Substitutions in a minibinder designed against an endonuclease

The target was an endonuclease, or possibly one domain of it. Its binding site comprised a largely hydrophobic face of β-strands, an adjoining helix and a rim of loops. All structures and binding changes described here were predicted computationally, and none was measured.

Target sequence: MYEIPPITKHVWSSTHRILKNGDMVPNNGERSTLVTQGVYVIDHIPTGKFIIGQSRTVSAEVDKHIALLKTGRHPNKILQRQYSGYNMDLRMIEIPASNSKEAKKIEAQIRASNTTDYCLLN

Starting binder, a three-helix protein of 67 residues: MSNREVADRYVEMWEEEVRRYGHRAAHMALVLLELVLPYLSPEDREDVERMIRRAKAEAERARRAAQ

Predicted complex (target, then binder):
Amino acid sequence: MYEIPPITKHVWSSTHRILKNGDMVPNNGERSTLVTQGVYVIDHIPTGKFIIGQSRTVSAEVDKHIALLKTGRHPNKILQRQYSGYNMDLRMIEIPASNSKEAKKIEAQIRASNTTDYCLLN
Amino acid sequence: MSNREVADRYVEMWEEEVRRYGHRAAHMALVLLELVLPYLSPEDREDVERMIRRAKAEAERARRAAQ
């Protein structure tokens, strides 16, 4: 028995820069698209270090991370230092998924990436 | 937007990030490129896989040159 993969239009992601005040602005002038269910990545662009998660409510999870970063209370101390430091280039990437199974597969694929500078923090 | 156009956007992201921040900064763009591979035609997949291999080789060469 074999599974037919889900049909998707494309694997386009939504990207935003995260500002010092916690506001998110679309990267490269693209129109912002809200992602409800899927995968999120918060990465520090200069070092390539990142956290990843999946959620039925991606925007709510990202807001929680931003709130913790703004108050200096994020549990990941490496990410907290990068948010609070002078060279702050944090980015948020959202990848939509149609269900929890798909979101978990995308997250697992990213965690398993073969890049030589893979810098997963969680 | 077609899936090849999505891949081309991630290549552009990779190029800009390498130019501004060096090869360590660019790995997320390559991860995103790999996510697109199953959705490309066989011809486009071969092209993008070659670009990924070149990008990884450039990152390795740059690391060695910095020593």
């Amino acid at each position: 028995m074999y599974e037919i993969p889900p049909i998707t239009k494309h694997v386009w992601s939504s990207t935003h820069r995260i500002l010092k005040n916690g506001d998110m602005v679309p990267n490269n002038g693209e129109r912002s698209t809200l992602v409800t269910q899927g995968v999120y990545v918060i990465d520090h662009i200069p070092t390539g270090k990142f956290i990843i998660g999946q959620s039925r409510t991606v925007s709510a999870e990202v807001d929680k991370h931003i709130a913790l970063l703004k108050t200096g209370r994020h549990p990941n101390k490496i990410l907290q230092r990068q948010y609070s430091g002078y060279n702050m280039d944090l980015r948020m990437i959202e990848i939509p998924a149609s269900n929890s199974k798909e979101a978990k597969k995308i997250e697992a694929q990213i965690r398993a990436s073969n890049t030589t500078d893979y810098c997963l923090l969680n | 937007m077609s899936n090849r156009e999505v891949a081309d956007r991630y290549v552009e992201m990779w190029e800009e990030e390498v130019r501004r921040y060096g090869h360590r900064a660019a790995h997320m763009a390559l991860v995103l490129l790999e996510l697109v591979l199953p959705y490309l035609s066989p011809e486009d997949r071969e092209d993008v896989e070659r670009m990924i291999r070149r990008a990884k080789a450039e990152a390795e060469r740059a690391r060695r040159a910095a020593q």

The binder's second helix laid M28, V31, L32 and L35 against the target's strands and helix, while its first helix supplied polar contacts. Each candidate was made from the best design so far and compared with it. Substitutions were carried forward only where stated.

Candidate 1 carried M1K+R9D. The N-terminal M1 had grazed target W12, and R9, in the first helix, had rested against it. The model indicated that binding stayed about the same. Neither new residue held a steady target contact, suggesting that the original contacts contributed little.

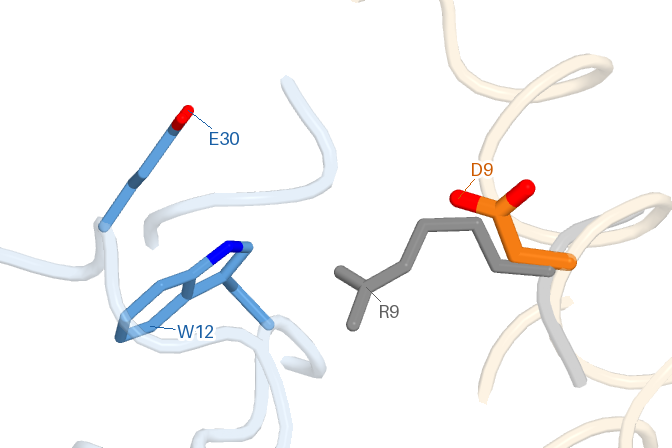
Binder R9D beside target W12 and E30, with the old side chain gray, the new one orange and target residues blue. In every panel, a dashed line is a polar contact in that particular model; only those that persist from model to model count as bonds in the text.

Candidate 2 carried Y10R+V31I. Y10, in the first helix, had hydrogen-bonded to the backbone of target V11 and S13, and V31 had touched target I110 and S113. The modeled complex suggested little change in binding. R10 bonded to target S13, and I31 additionally reached target T116. Either both substitutions were nearly neutral or their effects canceled.

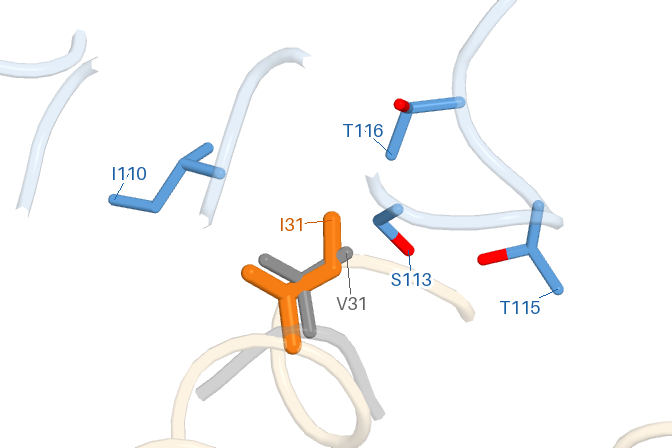
Binder V31I with target I110, S113, T115 and T116.

Candidate 3 combined N3K+E34Y. N3, in the first helix, had no stable partner, while E34, in the second, had brushed target Q109 and S113. Under this pair, predicted binding was worse. Neither replacement engaged the target, and the binder shifted, losing R9's contact with target W12 and H27's hydrogen bond to the target G48 backbone. The contacts did not explain the shift.

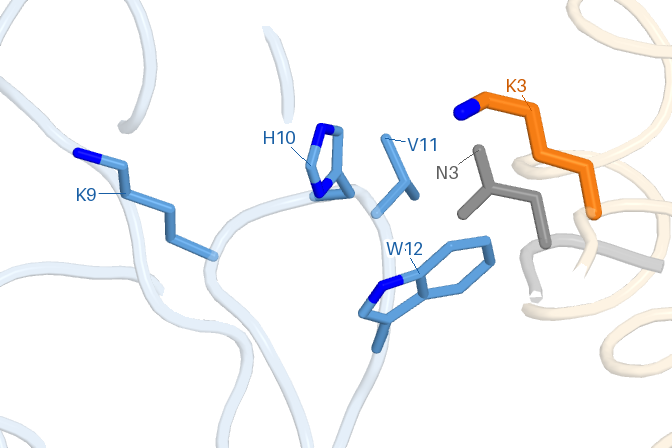
Binder N3K with target K9, H10, V11 and W12.

Candidate 4 introduced M1L+L30F. M1 had grazed target W12, and L30, in the second helix, had made no lasting contact. The predicted consequence was weakened binding. L1 skimmed target K9, H10 and V11, and F30 found no partner. Binder Y39 gained target P5, but the same R9 and H27 interactions disappeared, pointing to an indirect effect.

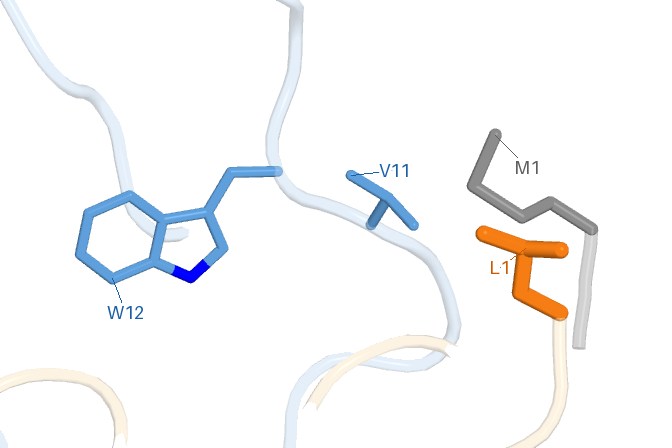
Binder M1L with target V11 and W12.

Candidate 5 carried M28S alone. M28 had nestled against V41 and F50 on the target's strands. The model indicated a much weaker interface. S28 hydrogen-bonded to target D43, but the hydrophobic packing was gone, as were those R9 and H27 interactions. A short polar side chain probably could not replace methionine's fit against this nonpolar surface.

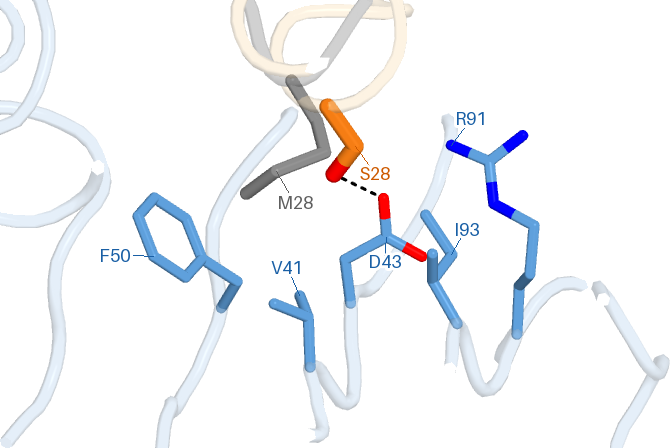
Binder M28S with target V41, D43, F50, R91 and I93.

Candidate 6 paired V6L+L35Q. V6, in the first helix, had lightly touched target W12, and L35 had lain against target Q109 and I110. The modeled complex suggested looser binding. L6 packed against target I7 and W12 while R9 lost W12, and Q35 retained only target I110. Placing a polar amide beside hydrophobic residues may have outweighed any gain at position 6.

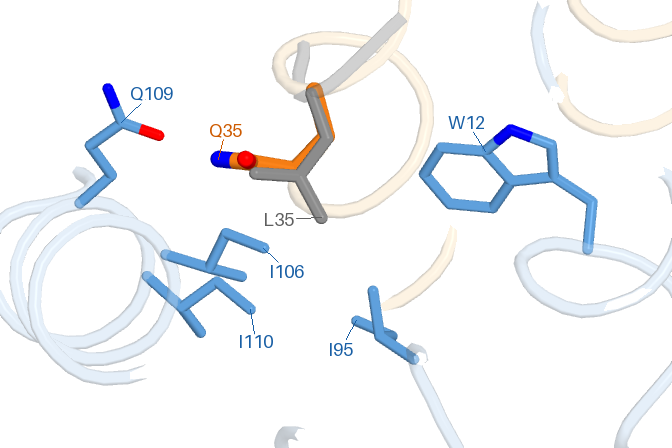
Binder L35Q with target W12, I95, I106, Q109 and I110.

Candidate 7 carried M28K+Y39R. M28 had covered target V41 and F50, and the loop residue Y39 had brushed target P6, T8 and V11. With these substitutions, predicted binding was far worse. The binder could not be placed reliably, leaving its new contacts unknown. Burying a charge at position 28 was a plausible cause, although it was not isolated.

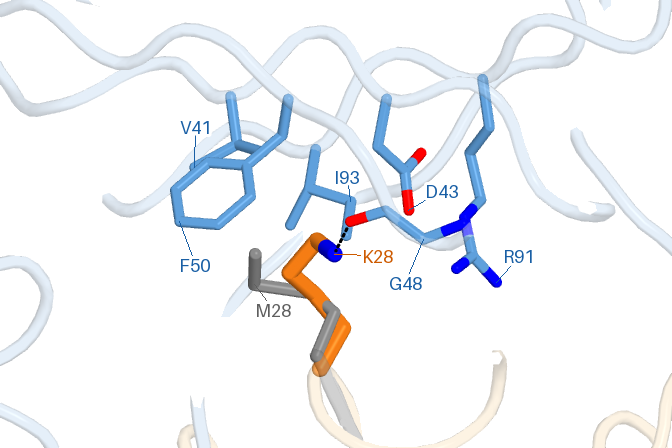
Binder M28K with target V41, D43, F50 and I93.

Candidate 8 combined M28F+K56R. M28 had contacted target V41 and F50, and K56, in the third helix, had leaned on target T115. The computed result was weakened binding. F28 kept both partners and added target I93 and I110, but binder H27 lost target F50, and R56 only grazed target T115. The rigid ring may have crowded its neighbor, though K56R could also have contributed.

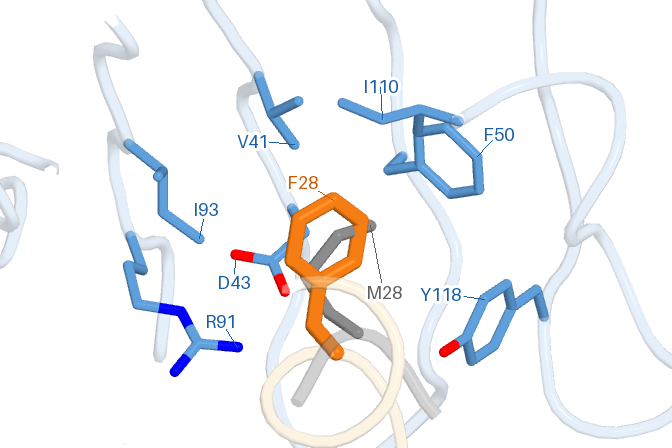
Binder M28F with target V41, F50, I93 and I110.

Candidate 9 introduced E17W+L32W. E17, in the first helix, had formed a salt bridge with target R91, and L32 had sat on target I93. According to the model, the interface was greatly weakened. No dependable binding arrangement emerged. One or both bulky indoles may have failed to fit, and tryptophan could not supply the salt bridge.

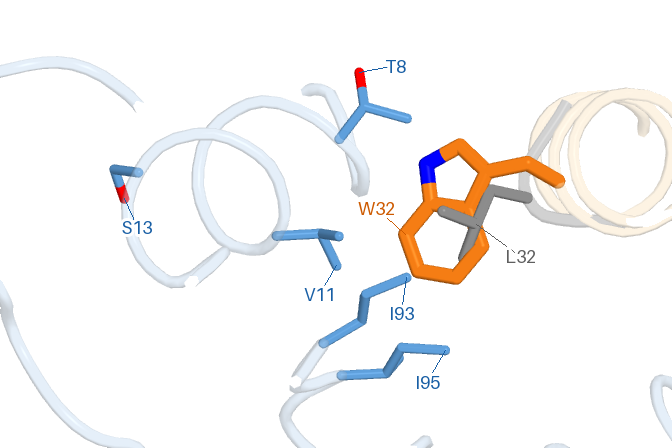
Binder L32W with target T8, V11, S13, I93 and I95.

Candidate 10 carried Y10W+Y21S. Y10 had bonded to the backbone of target V11 and S13. Y21, also in the first helix, had packed against target I45 and P46 and hydrogen-bonded to target D89. The modeled complex suggested looser binding. W10 lay against target V11 and W12 without the hydrogen bonds, S21 lost contact, and the binder shifted, bringing N3 to target Y2 and I4. These new contacts apparently did not compensate for those of the tyrosines.

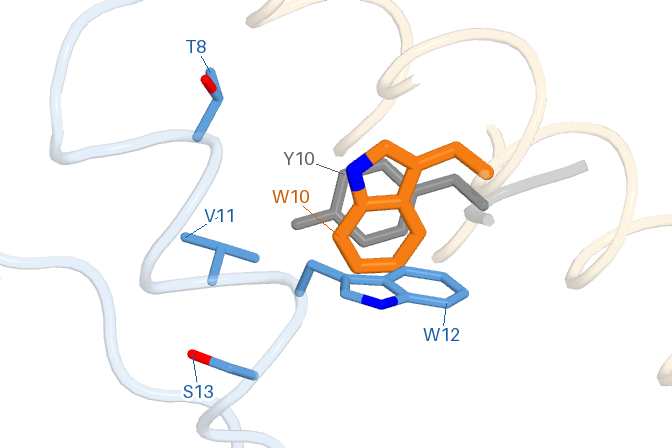
Binder Y10W with target T8, V11, W12 and S13.

Candidate 11 carried V31I alone. V31 had touched I110 and S113 on the target helix. Under this substitution, predicted binding was better, and it was carried forward. I31 kept both contacts and added target F50 and N114, its extra carbon probably filling space between helix and strands. This suggested that Y10R had offset the benefit in candidate 2.

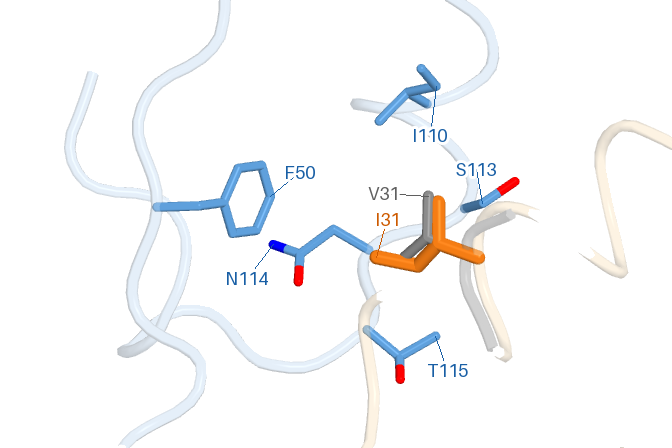
Binder V31I with target F50, I110, S113, N114 and T115.

Candidate 12 paired V6I+M13L. In the best design so far, V6 had packed against target I7 and W12, and M13, in the first helix, had skimmed target T15, R91 and I93. The predicted consequence was weakened binding. I6 held no steady contact, and L13 brushed only target R91, so either loss could have been responsible.

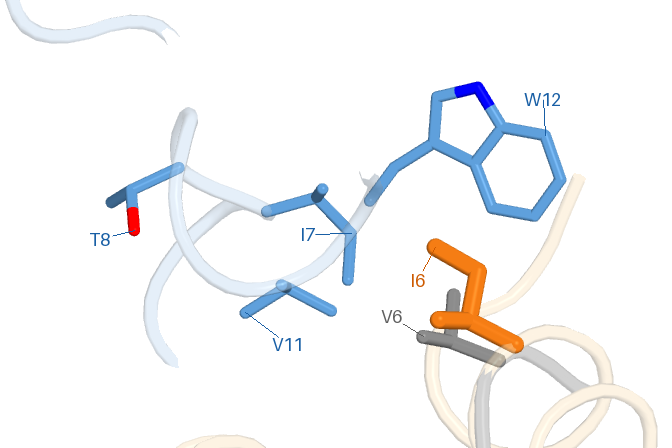
Binder V6I with target I7, T8, V11 and W12.

Candidate 13 introduced H27Q+M28P in the second helix. H27 had rested on target G48, F50 and C119, and M28 on target V41 and F50. The model indicated a far weaker interface. Q27 kept only target C119, P28 met target D43, and binder I31 and L35 lost contacts too. Beyond the lost packing, proline may have distorted the helix.

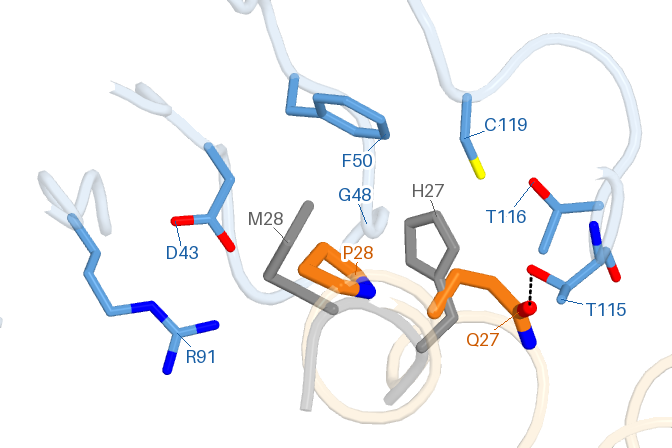
Binder H27Q+M28P with target D43, G48, F50 and C119.

Candidate 14 carried M13L alone. M13 had lightly touched target T15, R91 and I93. The modeled complex suggested looser binding. L13 again grazed only target R91, so methionine's reach and flexibility appeared to matter despite its light contacts. M13L could therefore have accounted for candidate 12, leaving the effect of V6I unresolved.

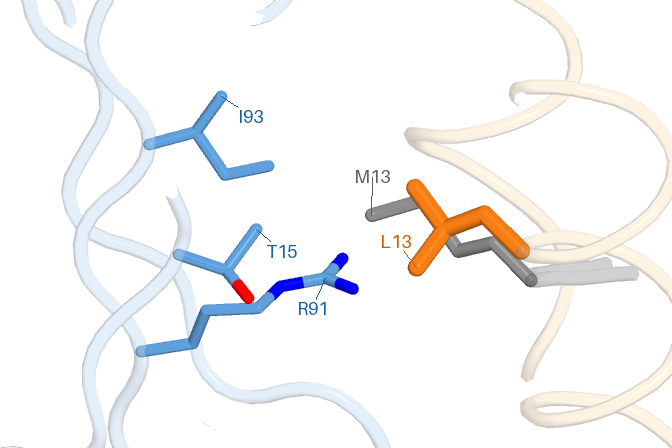
Binder M13L with target T15, R91 and I93.

Candidate 15 combined E17N+L35Y. E17 had touched target I45 and formed the salt bridge with target R91, while L35 had contacted target V11, I106 and Q109. Under this pair, computed binding was better, and both were carried forward. N17 retained target I45 and hydrogen-bonded to target R91, and Y35 settled against target I95 and I106. Binder N3 gained bonds to the backbone of target K9 and V11, although E34 lost one to target S113. The aromatic ring may have bridged strand and helix more effectively, but neither substitution was tested alone.

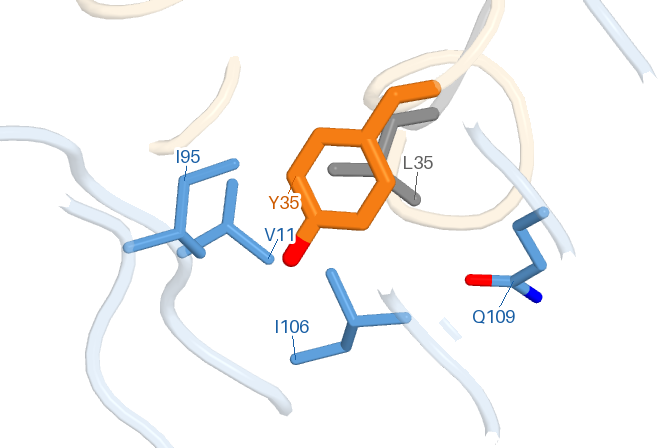
Binder L35Y with target V11, I95, I106 and Q109.

Candidate 16 carried R24M+A59E. R24, in the second helix, had lain against target T47, and A59, in the third, had no steady partner. The predicted consequence was strengthened binding, and both were kept. M24 packed against target Y118 and bonded to it through its own backbone, while E59 grazed target T116 and Y118. Binder R20 gained a salt bridge with target D89, and H27 engaged target N114 and the T115 backbone, though some packing at target I45 and D89 was lost. Closer engagement of the target's C-terminal loop possibly explained the pair's advantage.

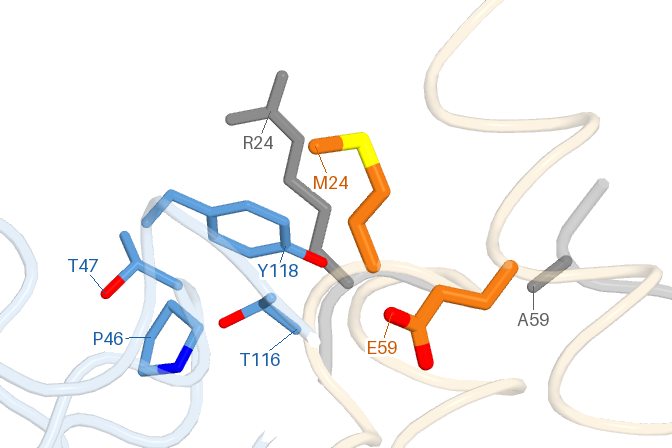
Binder R24M+A59E with target P46, T47, T116 and Y118.

Candidate 17 introduced V6H. V6 had rested against target V11 and W12. The model indicated a greatly weakened interface. H6 kept both contacts and added a bond to the target V11 backbone, so local contacts did not explain the result. Farther away, M24 and H27 lost their hydrogen bonds to target Y118 and T115, which may have contributed.

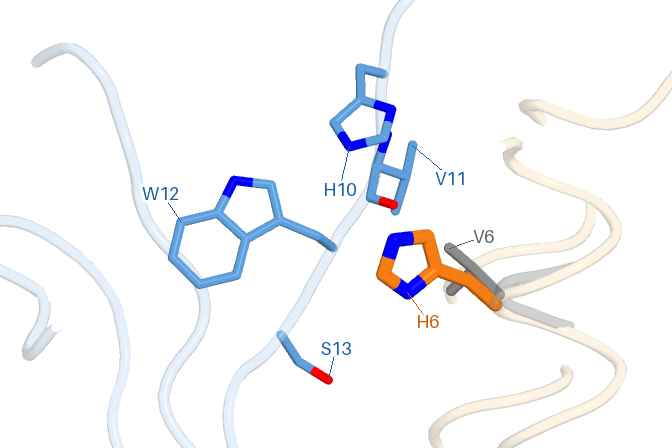
Binder V6H with target H10, V11, W12 and S13.

Candidate 18 carried A25D. A25, in the second helix, had sat against target T47. The modeled complex suggested much looser binding. D25 touched target P46 and T47, but the binder shifted, separating M24 from target Y118 and H27 from target N114. This close approach probably left little room for a larger, charged side chain.

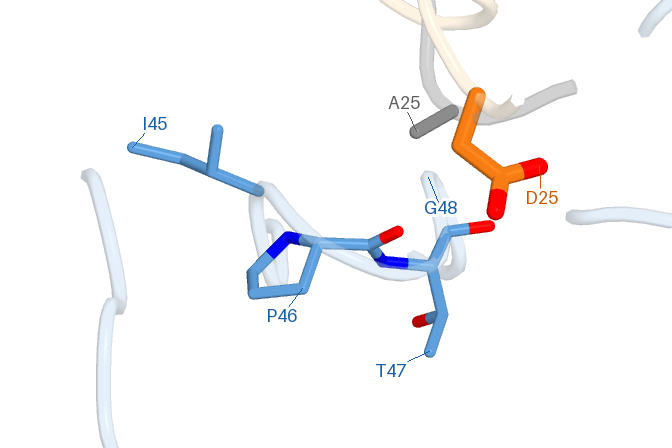
Binder A25D with target I45, P46, T47 and G48.

Candidate 19 introduced R63Q. R63, in the third helix, had formed a salt bridge with target D117. Under this substitution, predicted binding was worse. Q63 hydrogen-bonded to target Y118 instead, and M24 and H27 lost their bonds to that loop. The charge pair may have helped hold the loop against the binder.

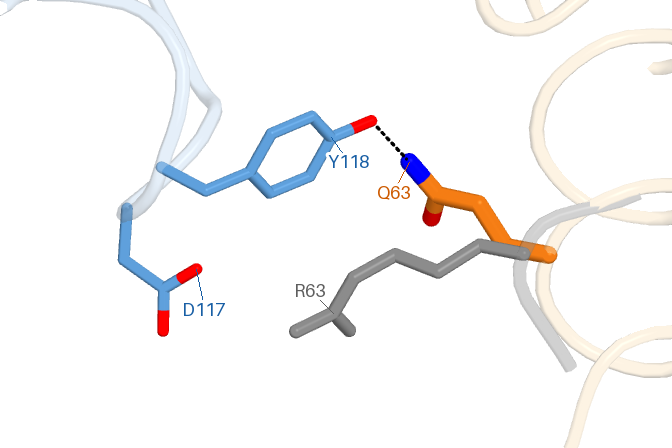
Binder R63Q with target D117 and Y118.

The best design overall was candidate 16, which carried E17N+R24M+V31I+L35Y+A59E. It was predicted to bind far better than the starting design, and its interface was modeled with confidence.

Final sequence: MSNREVADRYVEMWEENVRRYGHMAAHMALILLEYVLPYLSPEDREDVERMIRRAKAEEERARRAAQ

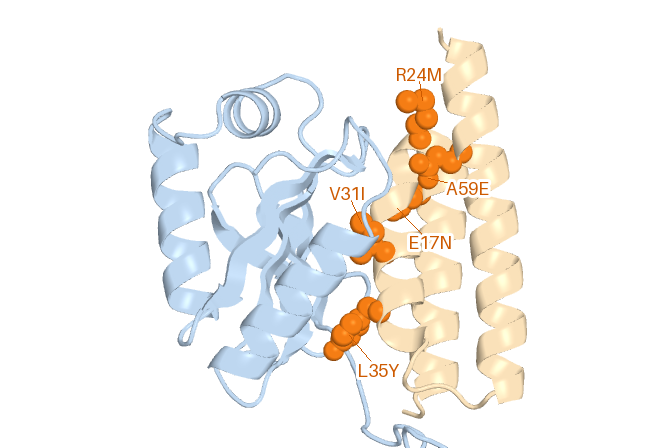
The final complex, with the target pale blue, the binder pale orange and side chains that differ from the start as orange spheres.

Taken together, the predictions favored a binder whose second helix carried a closely fitted hydrophobic face. This meant flexible M28 on target V41, F50 and I93, I31 between target F50 and I110, and L32 on target I93, with small A25 beside target T47. Aromatic Y35 near target I95 and I106 and nonpolar M24 on target Y118 were also favored, each as part of a pair. Around this core, the preferred design kept compact V6 and long, flexible M13. It also offered hydrogen bonds from Y10, N17, Y21 and H27 to target S13, R91, D89 and T115, respectively, and positive charges from R20 and R63 to target D89 and D117.

The predictions most clearly disfavored serine at binder position 28, aspartate at 25 and histidine at 6, and less severely leucine at 13 and glutamine at 63. Paired substitutions also cautioned against lysine, proline or phenylalanine at 28, tryptophans at 17 and 32, and glutamine at 35. Additional contacts alone did not ensure better predicted binding, which tended to improve when a side chain fitted its own site and the hydrophobic core stayed in place.